Student: The target is the FAD-binding FR-type domain of NADH-cytochrome b5 reductase 1 from Lodderomyces elongisporus.

Target sequence: DKFQKFPLISKTQVSHNSAIYRFGLPNPTDTLNLPIGQHISIGTIIDGKEVVRSYTPISLGDQQGHFDLLIKTYENGNISRHVAEKQVGDFVEIRGPKGFFTYT

Starting nanobody: QVQLQESGGGLVQAGGSLRLSCAASGTISSDYSMGWYRQAPGKQREWVAGIFSGFGTFYADFVKGRFTISRDNAKNTVFLQMNSLKPEDTAVYYCNRRTESGSAADGPWGKGTQVTVSS

The predicted pose of the binder on its target:
């Protein structure tokens, strides 16, 4: 599916190089439609090229209004560094399998 | 470039209320995300609340229903209604505008407005 923008609404450091990133959904009752064992992807453009990395949300599938990713930041990891440079209030481009999230 | 001016801060007793205003020199359209941030002495600036284009409003966990962000596009103004204030809310409060691709770290930042909550 296509990348959609989600706002980063919380960032909780859990180790020197890992944090829980919380992203908001448009409505407080929204949930993700992500089957167990599936993942979502964060993407960005670096030097004119699309770079993508997959992550499995740590939030439960019935969590309403947001979803959470645990991301470890690697020195040479393009996406993990991209996300680590974001501040709360910024948007991040994220996609999942077809039907992952549909605006209503 | 939009210039932002925060106002409405002051000294208030714990449990009191303040309404902060953020006046913009340019148009604040629904295409822009707007946010409030705060910085206490010796701490990093932290996000408080935001209006996100296409998503509505979100609040930091510490707000716990006490603050409400709103905007009046006709007046090019964003507000932060702060109720049930606590001494830990003492800080300089800043507003900021976001494009969907920008970062809060890059600014621009206004001068801020001081909020001091006494016990």
């Amino acid at each position: 599916d296509k990348f959609q923008k989600f706002p980063l609404i919380s960032k909780t450091q859990v180790s020197h190089n890992s944090a829980i990133y919380r992203f908001g959904l448009p409505n407080p009752t929204d949930t993700l439609n992500l089957p167990i064992g599936q993942h979502i992807s964060i993407g960005t453009i670096i030097d004119g090229k699309e770079v993508v990395r997959s992550y499995t949300p740590i939030s439960l599938g019935d969590q309403q209004g947001h979803f959470d990713l645990l991301i470890k930041t690697y020195e040479n990891g393009n996406i993990s560094r991209h996300v680590a440079e974001k501040q709360v209030g910024d948007f991040v481009e994220i996609r999942g399998p077809k039907g992952f999230f549909t605006y209503t | 470039q939009v210039q932002l001016q925060e106002s409405g801060g002051g000294l208030v007793q714990a449990g009191g209320s303040l309404r902060l205003s953020c006046a913009a020199s340019g148009t604040i359209s629904s295409d822009y995300s707007m946010g409030w941030y705060r910085q206490a002495p010796g701490k990093q600036r932290e996000w408080v609340a935001g209006i996100f284009s296409g998503f509505g409003t979100f609040y930091a966990d510490f707000v716990k229903g006490r603050f409400t962000i709103s905007r009046d596009n006709a007046k090019n103004t964003v507000f932060l209604q702060m109720n049930s204030l606590k001494p830990e809310d003492t800080a300089v409060y800043y507003c900021n505008r976001r494009t969907e691709s920008g970062s809060a770290a890059d600014g621009p930042w206004g001068k801020g407005t001081q909020v001091t909550v006494s016990s």

Tutor: All structures and outcomes here are computed rather than measured, so every statement about binding is a prediction.

Student: Numbering straight along each chain, what does F55L do to the nanobody?

Tutor: Phe55, in CDR2, lies against the target's Lys5, Phe6, Pro7, Gly24, Leu25, Pro26 and Phe91. With leucine, the modelled interaction is about as strong, and the starting design stays. Leu55 touches only target Lys5 and Tyr103, while binder Phe52 and Phe58 each lose a contact. The contacts don't explain why this costs so little.

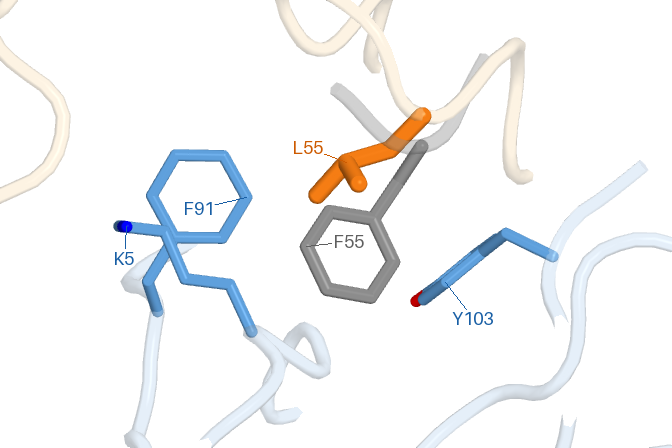
F55L beside target Lys5, Phe91 and Tyr103, with the old side chain gray, the new one orange and target residues blue. In every panel, a dashed line is a polar contact in that particular model; the discussion ignores those that don't recur across predictions.

Student: What about T57I with G102D?

Tutor: Thr57 in CDR2 has no lasting target contact, and Gly102 in CDR3 just grazes target Asp90. The modelled interaction gets stronger, making this the best design so far. Ile57 still has no stable partner and Asp102 only grazes Asp90, so the contacts reveal neither the reason nor which substitution matters.

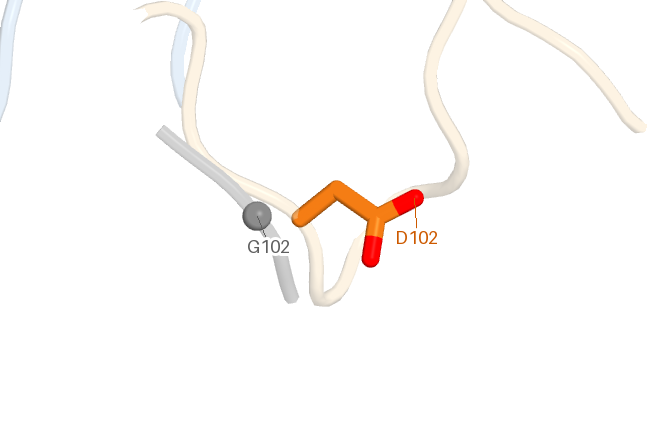
G102D, with no target residue near enough to be drawn.

Student: And F52R, S53D and F55I together?

Tutor: In CDR2, Phe52 rests on target Pro7, Gly89 and Phe91, Ser53 brushes Phe91, and Phe55 covers the patch around Pro7 and Pro26. The modelled interaction gets much weaker, with no reliable pose. Trading two rings away and adding two charges probably suits this largely nonpolar surface poorly.

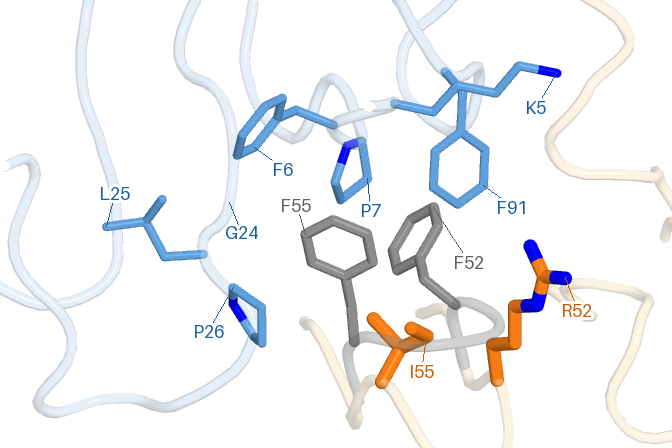
F55I and F52R with target Lys5, Phe6, Pro7, Gly24, Leu25, Pro26 and Phe91.

Student: What happens with F52Y?

Tutor: Phe52 sits against target Pro7, Gly89 and Phe91. Tyrosine makes the modelled interaction stronger and is carried forward. It keeps those contacts and adds a hydrogen bond to the Gly89 backbone, probably the benefit of putting a hydroxyl on an already well-placed ring. Elsewhere, binder Phe58 reaches target Pro7 and Asp102 forms a salt bridge with target Lys5, while binder Glu100 stops leaning on Lys5 and Phe91.

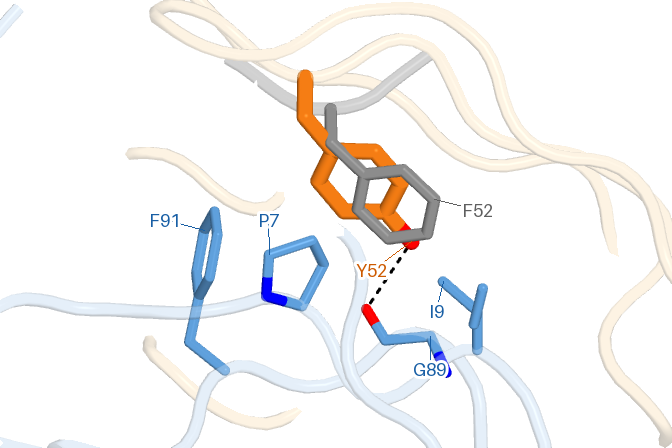
F52Y with target Pro7, Ile9, Gly89 and Phe91.

Student: How do S33G, G56Y and F58H fare?

Tutor: Ser33 in CDR1 skims target Phe91, Gly56 skims Pro26, and Phe58 lies on Pro7, Ile9 and Gly24. This candidate's modelled interaction is far weaker, and no trustworthy pose emerges. Histidine may be too polar for that patch, or tyrosine may crowd the CDR2 turn, but the effects can't be separated.

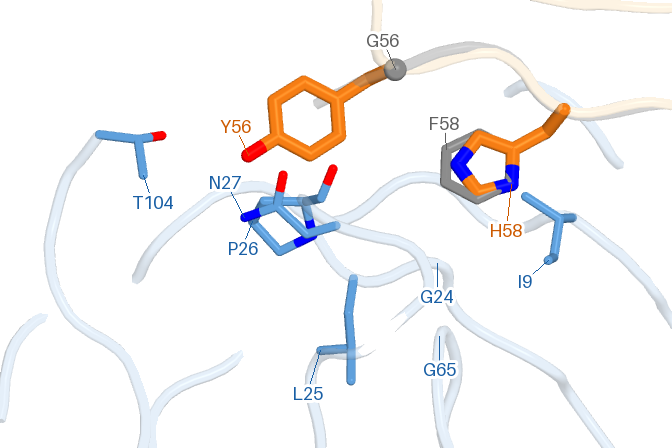
F58H and G56Y amid target residues including Ile9, Gly24, Leu25 and Pro26.

Student: What do G54D and S103T do?

Tutor: Gly54 hardly reaches target Pro26, while Ser103 in CDR3 hydrogen-bonds to target Asp90. The modelled interaction weakens sharply. Asp54 finds no steady partner, and Thr103 loses the hydrogen bond. Binder Asp102 also loses its salt bridge to Lys5 and a backbone hydrogen bond with target Phe91, although Glu100 pairs with Lys5 instead. Threonine's extra methyl may disturb CDR3, or the turn may need Gly54.

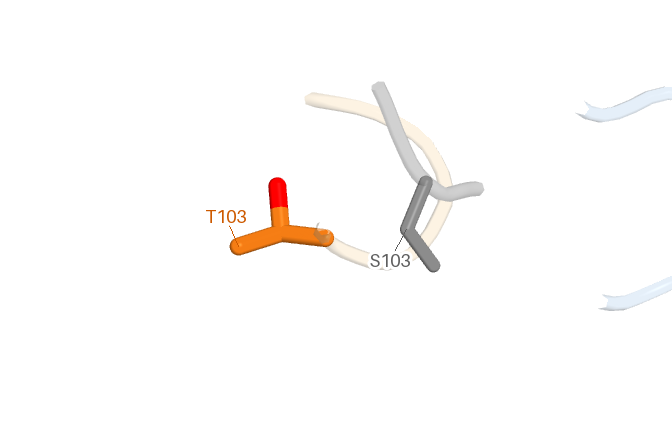
S103T, with no target residue close enough to appear.

Student: And E100R?

Tutor: In the best design so far, Glu100 has no consistent target contact. With arginine, the modelled interaction gets weaker. Arg100 makes a backbone hydrogen bond with target Lys5, but binder Asp102 no longer nestles against Lys5 and Phe91, which may outweigh the new bond.

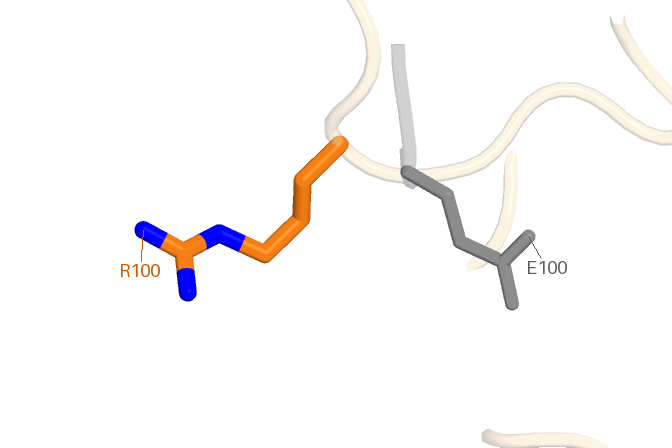
E100R, with no target residue within drawing range.

Student: What comes of G54L?

Tutor: Gly54 only brushes target Pro26. The result is a weaker modelled interaction. Leucine merely brushes Pro26 too, so the contacts offer no explanation. Since both candidates that replace Gly54 lose ground, the turn may depend on glycine's backbone flexibility.

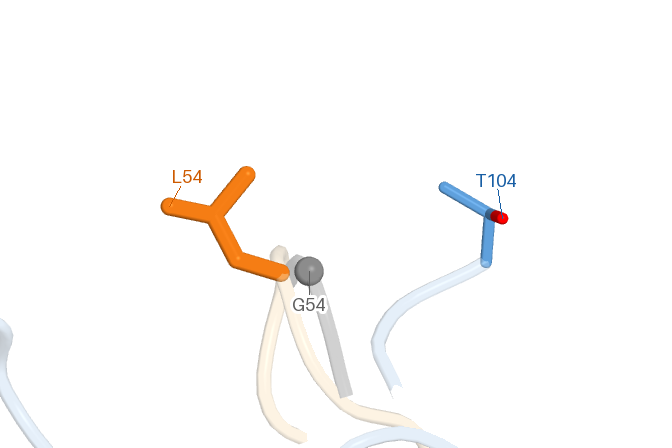
G54L near target Thr104.

Student: How about S33D, Y52F and F55L?

Tutor: Ser33 grazes target Phe91, Tyr52 bonds to the Gly89 backbone while touching Pro7 and Phe91, and Phe55 spans Lys5 to Pro7 and Gly24 to Pro26. The modelled interaction becomes much weaker, leaving no dependable pose. Phenylalanine at 52 gives up a useful hydroxyl, whereas F55L alone was neutral earlier. A charge at 33, beside the Phe91 ring, may add to the damage, though that isn't isolated.

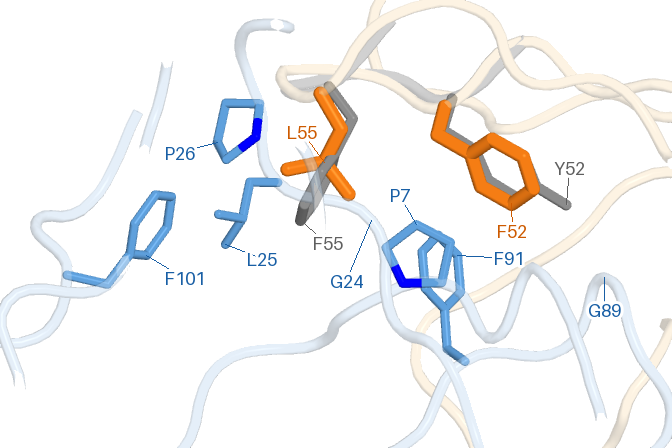
F55L and Y52F with target residues including Pro7, Pro26, Gly89 and Phe91.

Student: What about F58P, S103N and A105P?

Tutor: Phe58 covers target Pro7, Ile9 and Gly24, Ser103 bonds to Asp90, and Ala105 lightly touches Gln87. Here the modelled interaction is far weaker, and the binder can't be placed with confidence. Proline restricts the backbone and has no amide hydrogen, so two of them could distort CDR2 and CDR3. The serine's hydroxyl is gone as well.

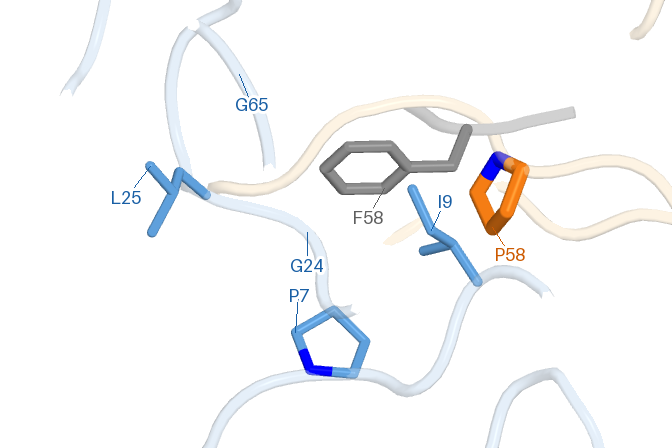
F58P with target Pro7, Ile9, Gly24, Leu25 and Gly65.

Student: And S33V, M34T and E100R?

Tutor: Ser33 skims target Phe91, and neither Met34 nor Glu100 holds a steady contact. The modelled interaction gets stronger, so all three enter the best design so far. Val33 now presses on Phe91, while Thr34 and Arg100 have no lasting partners. Binder Tyr32 gains Phe91 and a hydrogen bond to target Lys5, Phe58 gains Leu25, and Phe55 releases Lys5. Since E100R alone was unfavorable, the CDR1 changes plausibly help by enclosing Phe91, but no single substitution can take the credit.

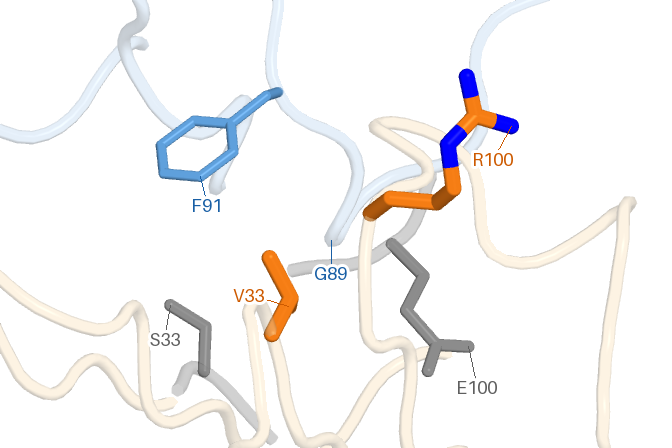
S33V and E100R with target Gly89 and Phe91.

Student: What do F58M and S101G change?

Tutor: Phe58 rests on target Pro7, Ile9, Gly24 and Leu25, and Ser101 has no regular contact. The modelled interaction is essentially unchanged, so neither is kept. Met58 retains all but Leu25, and binder Phe55 picks up Phe91. A flexible nonpolar side chain can apparently stand in for this ring.

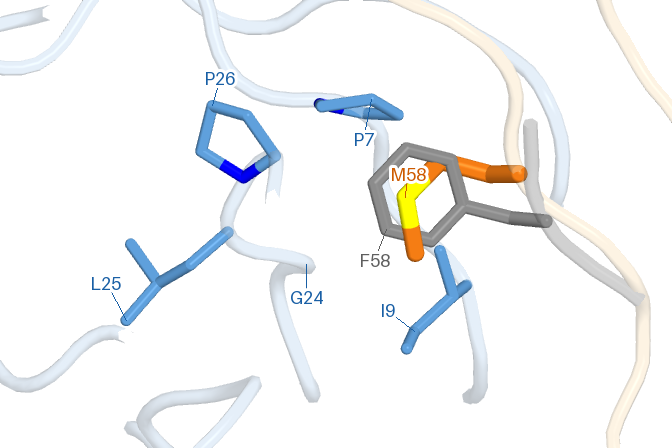
F58M with target Pro7, Ile9, Gly24, Leu25 and Pro26.

Student: How does the design respond to F55V, D102W and S103R?

Tutor: Phe55 lies across target Phe6, Pro7 and Gly24 to Pro26. Asp102 touches Lys5 and Phe91, with a salt bridge to the first and a backbone hydrogen bond to the second, though it sits near the like charge of target Glu93. Ser103 bonds to Asp90. The modelled interaction weakens greatly, with no credible pose. Valine offers less surface, and two bulky residues probably disrupt CDR3's close polar fit.

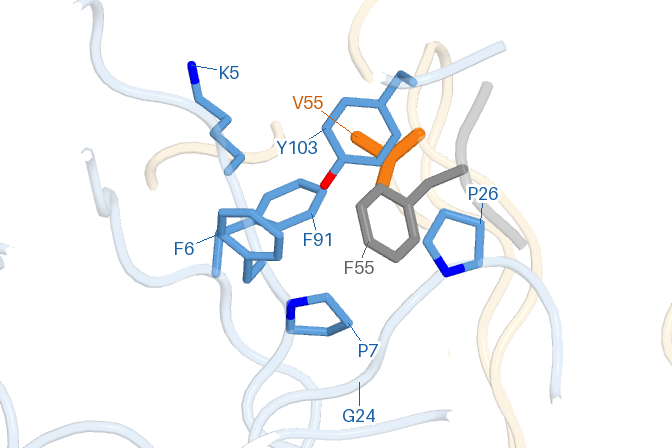
F55V with target residues including Phe6, Pro7, Gly24 and Pro26.

Student: And D102F?

Tutor: Asp102 holds target Lys5 by charge and Phe91 through the backbone. Phenylalanine leaves the modelled interaction much weaker. It makes no steady contact, and binder Tyr32 loses both Lys5 and Phe91. Binder Arg98 pairs with target Asp90 and Arg100 touches Phe91, evidently without compensating. Aspartate seems to anchor CDR3 and support the neighboring CDR1 contacts.

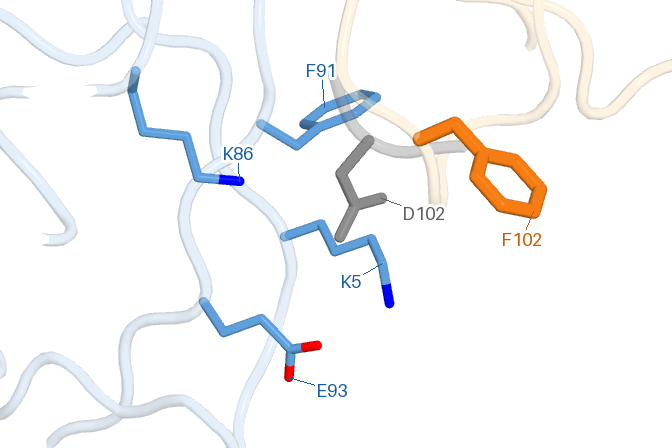
D102F with target Lys5, Lys86, Phe91 and Glu93.

Student: What about Y32S, Y52Q and F58L?

Tutor: Tyr32 engages target Lys5 and Phe91, Tyr52 engages Pro7, Gly89 and Phe91, and Phe58 covers Pro7, Ile9, Gly24 and Leu25. A far weaker modelled interaction follows, without a convincing pose. Removing three rings at once likely strips away too much packing surface, though their shares are unknown.

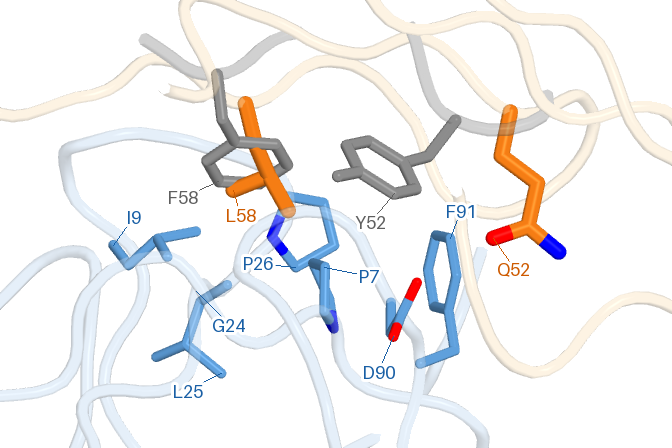
F58L and Y52Q with target residues including Pro7, Ile9, Leu25 and Phe91.

Student: And Y52K, F58Y and D102E?

Tutor: Tyr52 bonds to target Gly89 and touches Pro7 and Phe91, Phe58 occupies the patch around Ile9, and Asp102 holds Lys5 and Phe91. The modelled interaction gets much weaker, and the pose moves. Lys52 keeps Phe91 and bonds to target Tyr103, Tyr58 trades Ile9 for Pro26 and Phe91, and Glu102 only grazes Asp90. Binder Tyr32 loses its contacts, despite gains elsewhere such as a salt bridge from binder Asp61 to target Arg22. Keeping the charge at 102 seems insufficient in this combination.

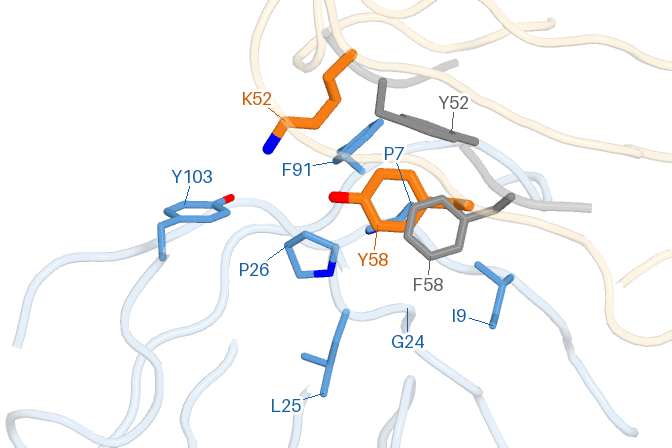
F58Y and Y52K with target residues including Pro7, Ile9, Pro26, Phe91 and Tyr103.

Student: Which design is best overall?

Tutor: The one carrying S33V, M34T, F52Y, T57I, E100R and G102D. Its modelled interaction is much stronger than the starting design's, though the predicted interface is only moderately certain.

Final sequence: QVQLQESGGGLVQAGGSLRLSCAASGTISSDYVTGWYRQAPGKQREWVAGIYSGFGIFYADFVKGRFTISRDNAKNTVFLQMNSLKPEDTAVYYCNRRTRSDSAADGPWGKGTQVTVSS

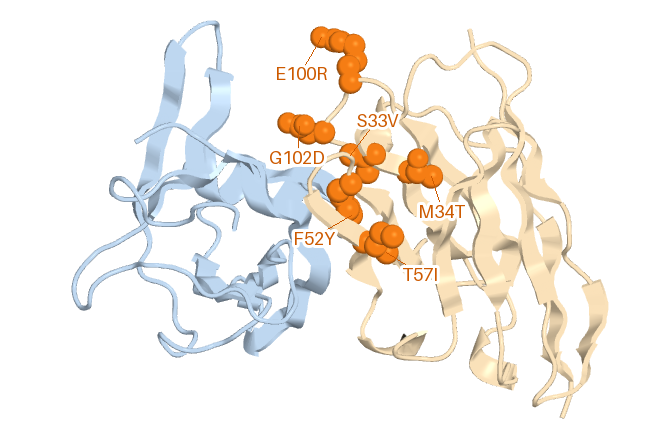
The whole final complex, with the target pale blue, the binder pale orange and side chains that differ from the start as orange spheres.

Student: So what does this target want from a binder?

Tutor: The predictions favor nonpolar coverage edged with well-placed polar bonds. Binder Tyr32, Val33 and Tyr52 surround target Phe91, with the tyrosines also bonding to Lys5 and the Gly89 backbone. Phe55 and Phe58 cover Pro7 and the stretch from Gly24 to Pro26, where leucine at 55 or methionine at 58 appears tolerable. Framework Trp47, never varied, rests on target Ile9, Val88 and Gly89.

In CDR3, they favor small residues: Asp102 to hold target Lys5 and the Phe91 backbone, then Ser103 and the Ala104 backbone to bond with Asp90. They argue against replacing Gly54 or putting a large nonpolar ring at 102. With less certainty, because those substitutions came in groups, they also disfavor charges at 33 or 52, larger residues at 103, prolines in the contacting segments and removing several rings at once.